Interviewer: What is the target, and where does the antibody sit?

Designer: It is Vsr, a DNA mismatch repair protein from Actinomycetes. The antibody Fv is modelled against helices and a neighbouring strand, where hydrophobic side chains lie among charged ones.

Interviewer: The target sequence is: MQANRSRDTKPELALRRAVHARGLRYRVATRPLPALRRTADLVFPRQKVAVFLDGCFWHGCPEHHTKAARNSEYWKAKVRRNRERDVDTTERLTGEGWVVIRFWEHEDPLAAALIVERAVKDRNASR

The starting heavy and light chains are: VH: QVQLVQSGSEVKKPGASVKVSCKASGYLFFYYATSWVRQAPGQGLEWMGWIDNIRKKTKYGNNLQGRVTVTTDTSTATAYMEVRSLTSDDTAVYYCARAVNVGFGILIDVWGQGTLVTVSS VL: DVVMTQSPLSLPVTLGQPASISCRSSQSLDDDDDRHALNWFQQRPGQSPRRLIYKMKTLNSGVPDRFSGSGSGTTFTLKISRVEAEDVGIYYCMQSVEDPLTFGQGTKVEIK

Backbone model:
Amino acid sequence: MQANRSRDTKPELALRRAVHARGLRYRVATRPLPALRRTADLVFPRQKVAVFLDGCFWHGCPEHHTKAARNSEYWKAKVRRNRERDVDTTERLTGEGWVVIRFWEHEDPLAAALIVERAVKDRNASR
Amino acid sequence: QVQLVQSGSEVKKPGASVKVSCKASGYLFFYYATSWVRQAPGQGLEWMGWIDNIRKKTKYGNNLQGRVTVTTDTSTATAYMEVRSLTSDDTAVYYCARAVNVGFGILIDVWGQGTLVTVSS
Amino acid sequence: DVVMTQSPLSLPVTLGQPASISCRSSQSLDDDDDRHALNWFQQRPGQSPRRLIYKMKTLNSGVPDRFSGSGSGTTFTLKISRVEAEDVGIYYCMQSVEDPLTFGQGTKVEIK
Repeated sequence: MQANRSRDTKPELALRRAVHARGLRYRVATRPLPALRRTADLVFPRQKVAVFLDGCFWHGCPEHHTKAARNSEYWKAKVRRNRERDVDTTERLTGEGWVVIRFWEHEDPLAAALIVERAVKDRNASR
Repeated sequence: QVQLVQSGSEVKKPGASVKVSCKASGYLFFYYATSWVRQAPGQGLEWMGWIDNIRKKTKYGNNLQGRVTVTTDTSTATAYMEVRSLTSDDTAVYYCARAVNVGFGILIDVWGQGTLVTVSS
Repeated sequence: DVVMTQSPLSLPVTLGQPASISCRSSQSLDDDDDRHALNWFQQRPGQSPRRLIYKMKTLNSGVPDRFSGSGSGTTFTLKISRVEAEDVGIYYCMQSVEDPLTFGQGTKVEIK
């Protein structure tokens, strides 16, 4: 058995550290809506803020799409399926009053943490 | 109540520019994208572009030949769309719409009331 | 660009009867049951469009359940089970699979 971790990747840990360094308390890999079998990378339940970190390859990042050395039809189908799931999750959370923020794994985690902090503060001010 | 209220109708001469404003209320404006769509008289809907506040990124439709600029002012929760070098073919109702950014693209959900721009010599 | 083709372009209907609008895309918009790409908008006379359906069959909040969406692959359908006077207007499908976002030509629904 291989203890292979599809989460806790280097970009995920960098984002968590950057958000933690700003003094924010969050839950990791948690369902924002209990009835929806979808987890977000960071969740602020009281503020209703959900943060997703999307891998560039399988979620179809506009900047990092590559067609080299792969079955393009298999890759296209996988990216489309992930995009459909991303849309569904975002629309359902937004409909329940959550602020949903999605970052690509290539984005600067320090800049991303500032956006997350702003969202938490904006939700606290509107409470 | 999610609401988008647009500036009033405008009449312009060919070659002029127009800038339409779109004031958002009832939601945290910074966390949503704004899309722009136009409708020529008796015609269907044509997507013009969108702007994502978080990243200050824009995307435009192919048909407007670089004549369109979209911007936002997050301190006033207002989106703007400017069309330069107007021709009579630009006569249309221009709509702003709230959009949810899903990473790879956007989804339009709530529309403003529209702004009629008439271009005549 | 993904071309969206609606039929019919004009649809006279009788109050209380069902209505059906078809939309066809130039490329597939779905892989499975989780289809996000197909949206339907209603534009009543003199009004701005409003979203009726997203993700092919999910009703937007406040939309009555006489509206339904269905379809797969390249063919999609909006149905109104019993047409009411307030349903008069132009209906548009839109794809959001890829930029540029594209709309069908519109279907004008009128009471005959």

Designer: Numbering is sequential along each chain. Every structure, and every verdict on binding, is computed rather than measured.

Interviewer: Does heavy F104G with light R35A retain, exceed or fall short of the starting binding?

Designer: It is predicted to fall far short, so the start remains the incumbent. Heavy Phe104, in CDR-H3, rests against target Arg83 and Val87, whereas light Arg35 only grazes target Glu84. Losing the ring is the likelier cause, but the variant cannot be placed reliably on the target.

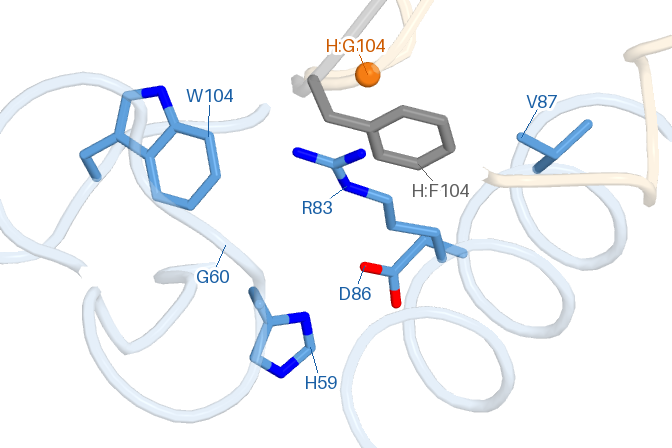
Heavy F104G near target Arg83 and Val87, with the old side chain gray, the new residue orange and target residues blue. These views use one predicted model apiece and draw its polar contacts as dashes; the text goes by what most predictions agree on, which may be fewer bonds.

Interviewer: How do heavy V102I and G105L change binding?

Designer: They boost predicted binding, making this design the incumbent. In CDR-H3, Ile102 keeps valine's contacts with target Val87 and Thr90 and adds Asp86. Heavy Leu105 brushes target Val87, where glycine had no stable contact, though heavy Leu107 loses that partner. Added hydrophobic surface may help, but neither substitution is isolated.

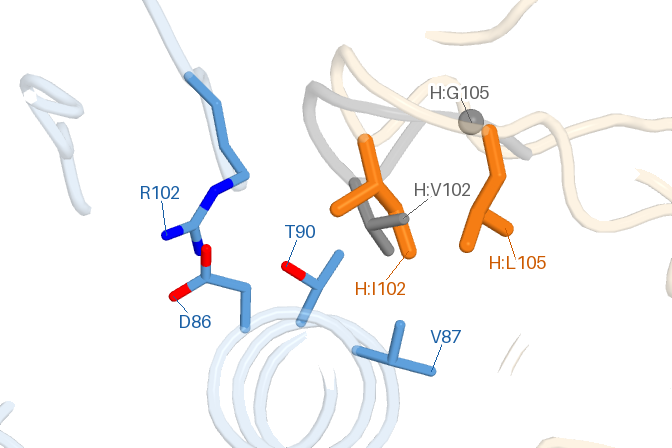
Heavy V102I and G105L beside target Asp86, Val87 and Thr90.

Interviewer: Would ordering heavy Y31F, V100I and I102V give me a better binder?

Designer: Yes, by prediction, and all three carry forward. In CDR-H1, Phe31 gives up tyrosine's hydrogen bonds to target Asp122 and the backbone of Arg118 and Ala119. It still lies against target Val99, Ile101, Arg118 and Ala119, and adds Ile115, so this largely nonpolar patch may suit a plain ring. Heavy Ile100 meets target Thr94, where valine only skimmed Thr90 and Glu91. Restoring heavy Val102 keeps the same partners.

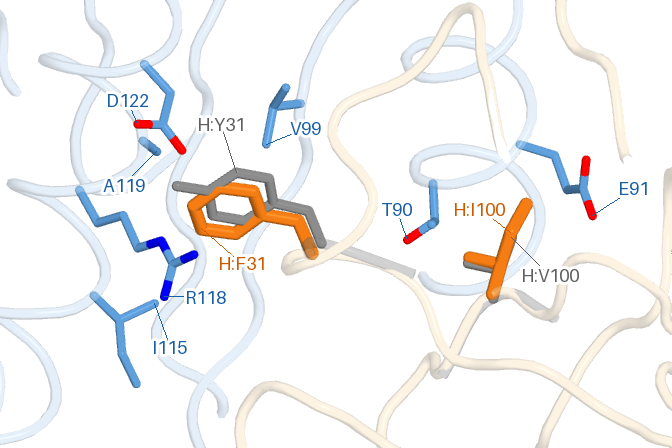
Heavy Y31F and V100I with target Thr90, Val99, Ile115 and Arg118.

Interviewer: Suppose heavy L28S, G103Q and F104G are introduced. What happens?

Designer: Binding is expected to weaken greatly, so the incumbent stays. Heavy Leu28 lies against target Val99, Asp122 and Arg123, a patch serine hardly reaches. Heavy Gly104 keeps only a faint touch on target Arg83. Heavy Gln103, replacing a glycine that grazes target Pro62 and Trp104, hydrogen-bonds to target Asp54, Trp104 and Arg83, apparently without repaying the lost packing.

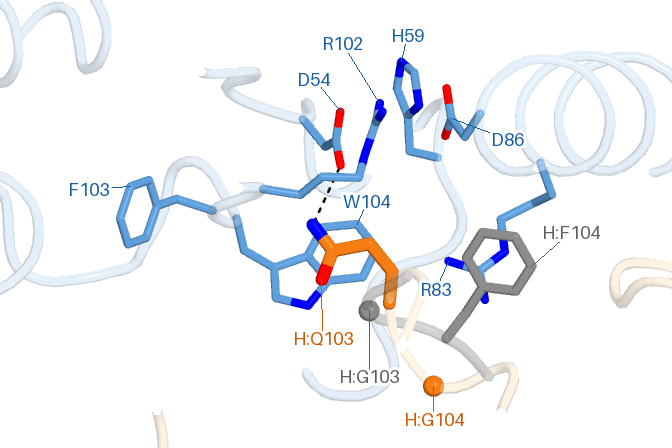
Heavy G103Q and F104G among target Asp54, Arg83 and Trp104.

Interviewer: Which way does affinity shift with just heavy L28S and G103Q?

Designer: Sharply downward in the prediction, even with heavy Phe104 present, so neither is kept. Ser28 trades leucine's packing for a hydrogen bond to target Arg123. Gln103 bonds to target Asp54 and lies along Arg102, Phe103 and Trp104. Polar groups must shed water to pair up, so new hydrogen bonds need not be a gain.

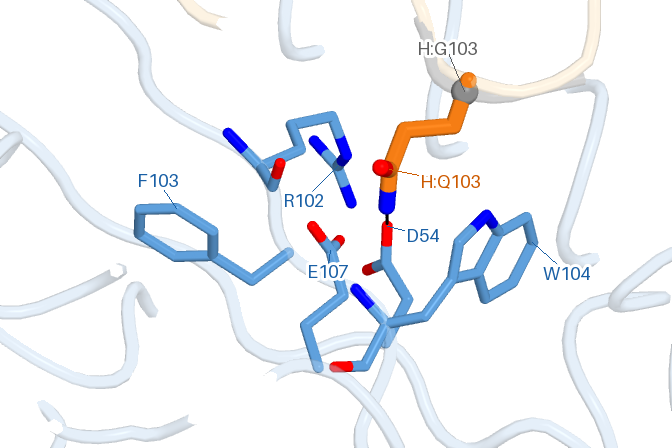
Heavy G103Q beside target Asp54, Arg102, Phe103 and Trp104.

Interviewer: Is heavy G103Q with light T58S favourable or unfavourable?

Designer: Unfavourable, as modelled, and the incumbent stands. Light position 58 has no lasting target contact either way, which casts suspicion on the glutamine. It hydrogen-bonds to target Asp54 and Asp86, while neighbouring heavy Phe104 loses target Asp86 and Val87. Glycine may allow a loop shape that glutamine disturbs.

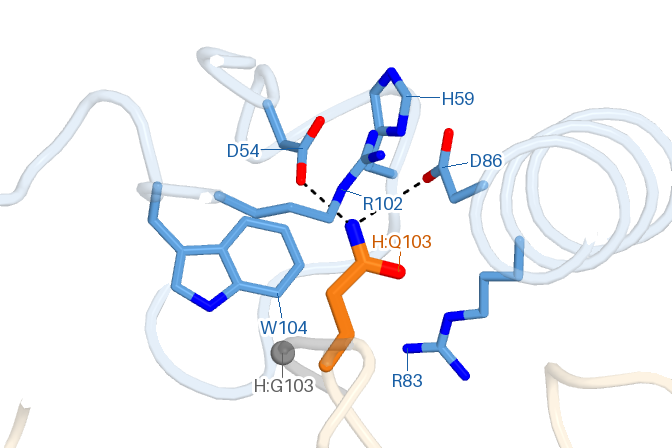
Heavy G103Q with target Asp54, Asp86 and Trp104.

Interviewer: Does heavy G103Q with light D33L and H36L match, exceed or fall short of the incumbent?

Designer: Its computed binding falls short, so it is set aside. In CDR-L1, Leu33 touches target Arg83 but cannot form aspartate's salt bridge to Arg80. Light Leu36 adds target Glu84 to histidine's contact with Arg83, and heavy Gln103 again lies along the target strand. Their effects cannot be separated.

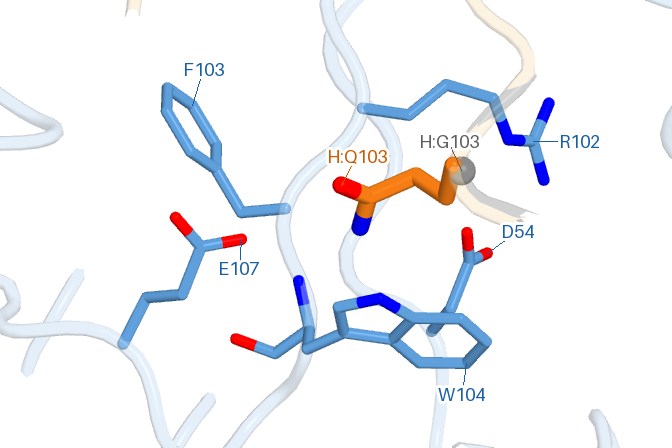
Heavy G103Q near target Arg102, Phe103 and Trp104.

Interviewer: Briefly, what do heavy Y32H and G103Q do to binding?

Designer: They erode predicted binding and are dropped. The smaller heavy His32 scarcely reaches target Thr94, on which tyrosine rests. Heavy Gln103 bonds to target Asp54 and Trp104, but heavy Phe31 loses target Ile115, and light Asp33 loses its bridge to target Arg80.

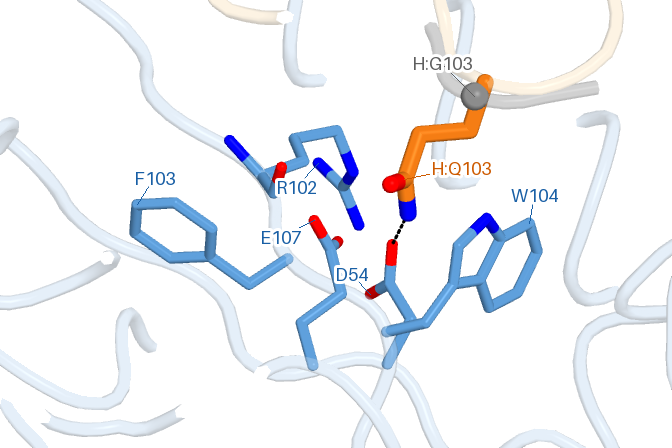
Heavy G103Q alongside target Asp54 and Trp104.

Interviewer: Would heavy I54V and G103Q with light H36L be a better binder to order?

Designer: No, it is predicted to be worse, and the incumbent holds. Heavy Val54 keeps isoleucine's contact with target Ile115, while light Leu36 leaves target Arg83 and merely brushes Glu84. Heavy Gln103 again makes hydrogen bonds, but heavy Phe104 comes away from target Asp86 and Val87, which may outweigh them.

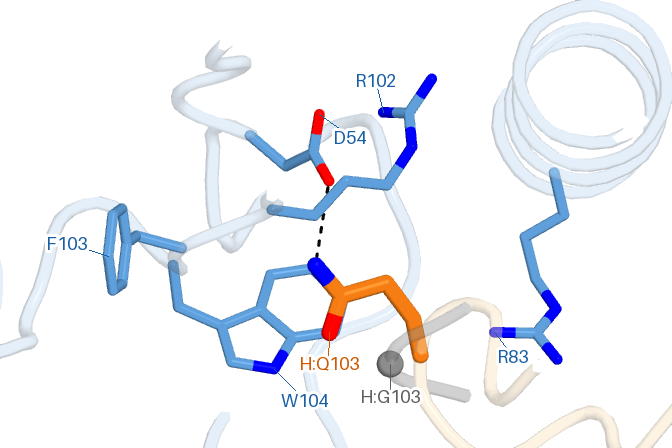
Heavy G103Q with target Asp54, Arg83 and Trp104.

Interviewer: Suppose heavy L105P and L107K go in. What follows?

Designer: Binding is expected to weaken, so neither stays. Pro105 loses leucine's slight touch on target Val87. Lys107 exchanges packing on target Glu91 for contact with Val87 and a salt bridge to Glu84. Heavy Phe30 and Ile100 gain contacts, but heavy Phe104 loses target Asp86 and Val87, suggesting a costly rearrangement of CDR-H3.

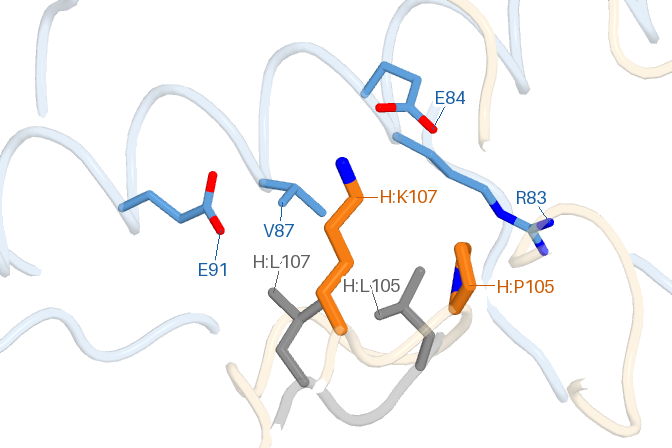
Heavy L105P and L107K near target Glu84, Val87 and Glu91.

Interviewer: In which direction do heavy R55Y and light D32N move affinity?

Designer: Steeply downward, by prediction, leaving the incumbent unchanged. Heavy Arg55, in CDR-H2, forms a salt bridge with target Glu107 and hydrogen-bonds to the backbone of target Arg102. Tyrosine still bonds to Glu107, but lacks the charge and the backbone link. Light Asn32 swaps a salt bridge with target Lys67 for a backbone hydrogen bond with Arg83, and light Asp33's bridge goes too. Lost charge pairing on either chain could be responsible.

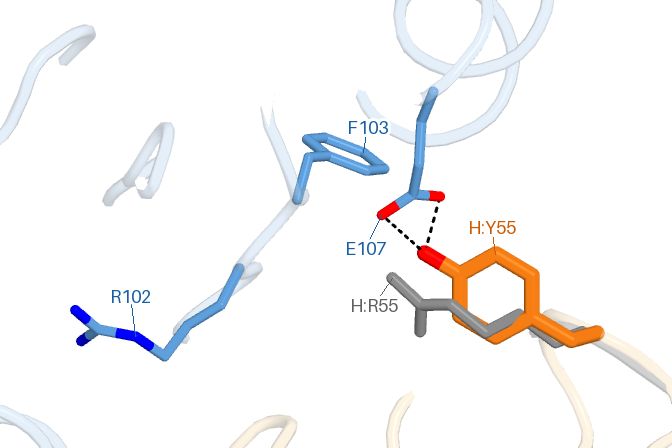
Heavy R55Y beside target Arg102 and Glu107.

Interviewer: Are heavy F104I and light D30E favourable or unfavourable?

Designer: Strongly unfavourable, as computed, so both are discarded. Heavy Ile104 contacts target Pro62 and Arg83 but misses Asp86 and Val87; a branched side chain may not span the surface that the flat ring covers. Light Glu30 gains only a glancing contact with target Glu84, and light Asp33 parts from target Arg80.

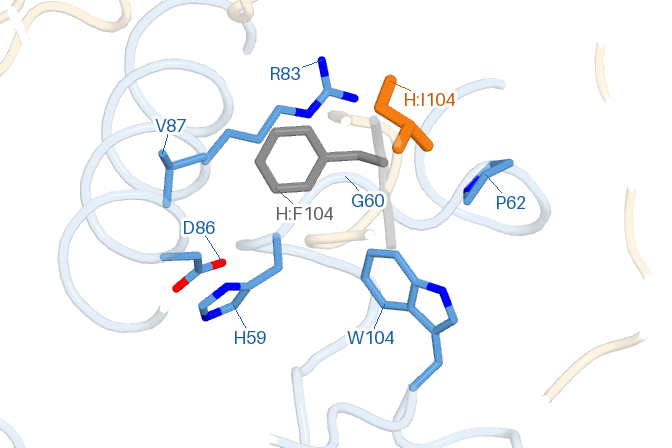
Heavy F104I among target Pro62, Arg83, Asp86 and Val87.

Interviewer: Does the design with heavy L28Y, Y32H and F104L retain, exceed or fall short of the incumbent's binding?

Designer: It falls far short in the prediction and is not kept. The replaced residues all pack against the target, around Val99, Thr94 and Val87 respectively. No trustworthy bound structure emerges, so new contacts cannot explain the drop.

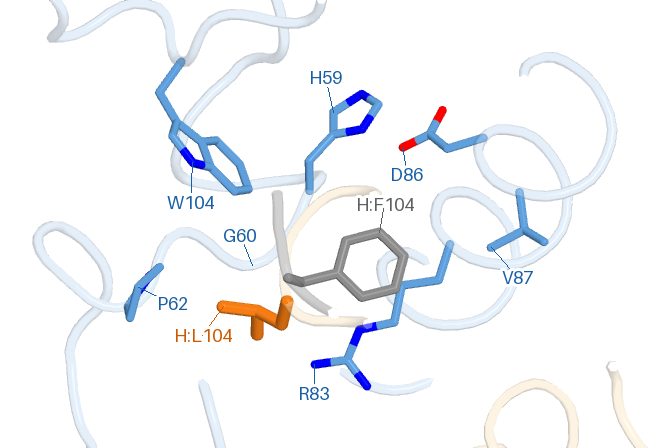
Heavy F104L with target Arg83, Asp86 and Val87.

Interviewer: How do light H36L and P100L change binding?

Designer: They boost predicted binding, and this design becomes the incumbent. Light Leu36 keeps histidine's contact with target Arg83 and adds Glu84, perhaps lying along their nonpolar stems. Light Asp33 gains a salt bridge to target Arg83, though heavy Val102 loses target Thr90. Light position 100, in CDR-L3, has no stable target contact before or after, but could contribute indirectly.

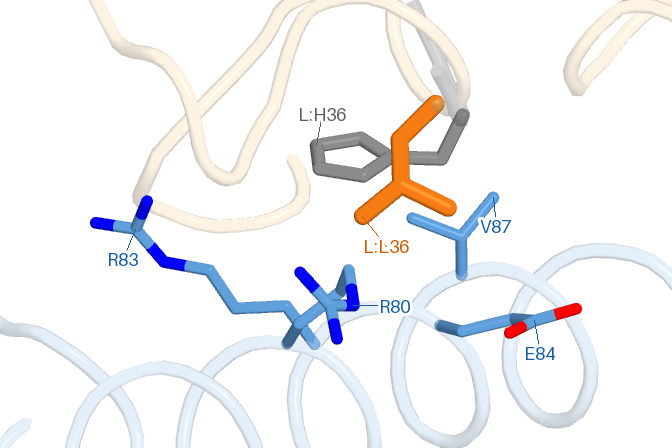
Light H36L beside target Arg83 and Glu84.

Interviewer: Which design is best overall?

Designer: That one, with a confidently modelled interface and predicted binding far better than the start's. It carries heavy Y31F, V100I and G105L with light H36L and P100L: VH: QVQLVQSGSEVKKPGASVKVSCKASGYLFFFYATSWVRQAPGQGLEWMGWIDNIRKKTKYGNNLQGRVTVTTDTSTATAYMEVRSLTSDDTAVYYCARAINVGFLILIDVWGQGTLVTVSS VL: DVVMTQSPLSLPVTLGQPASISCRSSQSLDDDDDRLALNWFQQRPGQSPRRLIYKMKTLNSGVPDRFSGSGSGTTFTLKISRVEAEDVGIYYCMQSVEDLLTFGQGTKVEIK

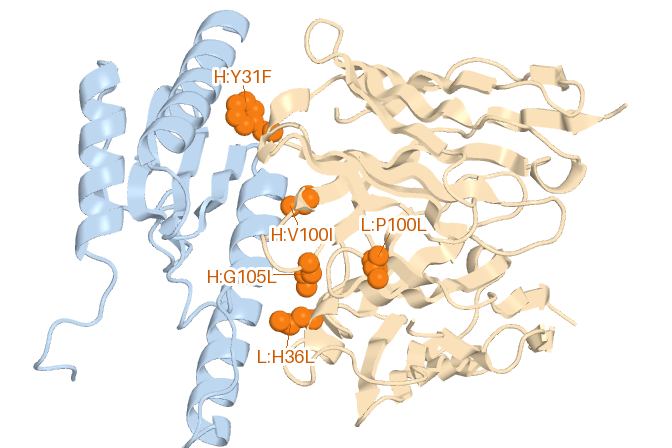
The final complex, with the target pale blue, the binder pale orange and side chains that differ from the start as orange spheres.

Interviewer: What does this target want from a binder?

Designer: The predictions favour hydrophobic packing supported by charge pairs, though grouped substitutions leave individual credit uncertain. On the heavy chain, that means Phe104 over target Arg83, Asp86 and Val87, Phe31 on the patch around target Ile101 and Ile115, Leu28 by target Val99, and Tyr32 and Ile100 at target Thr94. Light Leu36 fits beside target Arg83 and Glu84.

Positive charges belong at heavy Arg55, light Arg51 and light Lys55, facing target Glu107, Glu91 and Asp88 respectively, while the CDR-L1 aspartates face target Lys76, Arg80 and Arg83. The predictions argue against removing the ring at heavy 104, neutralising those charge pairs, or putting glutamine at heavy 103, where every design carrying it fares worse despite its added contacts.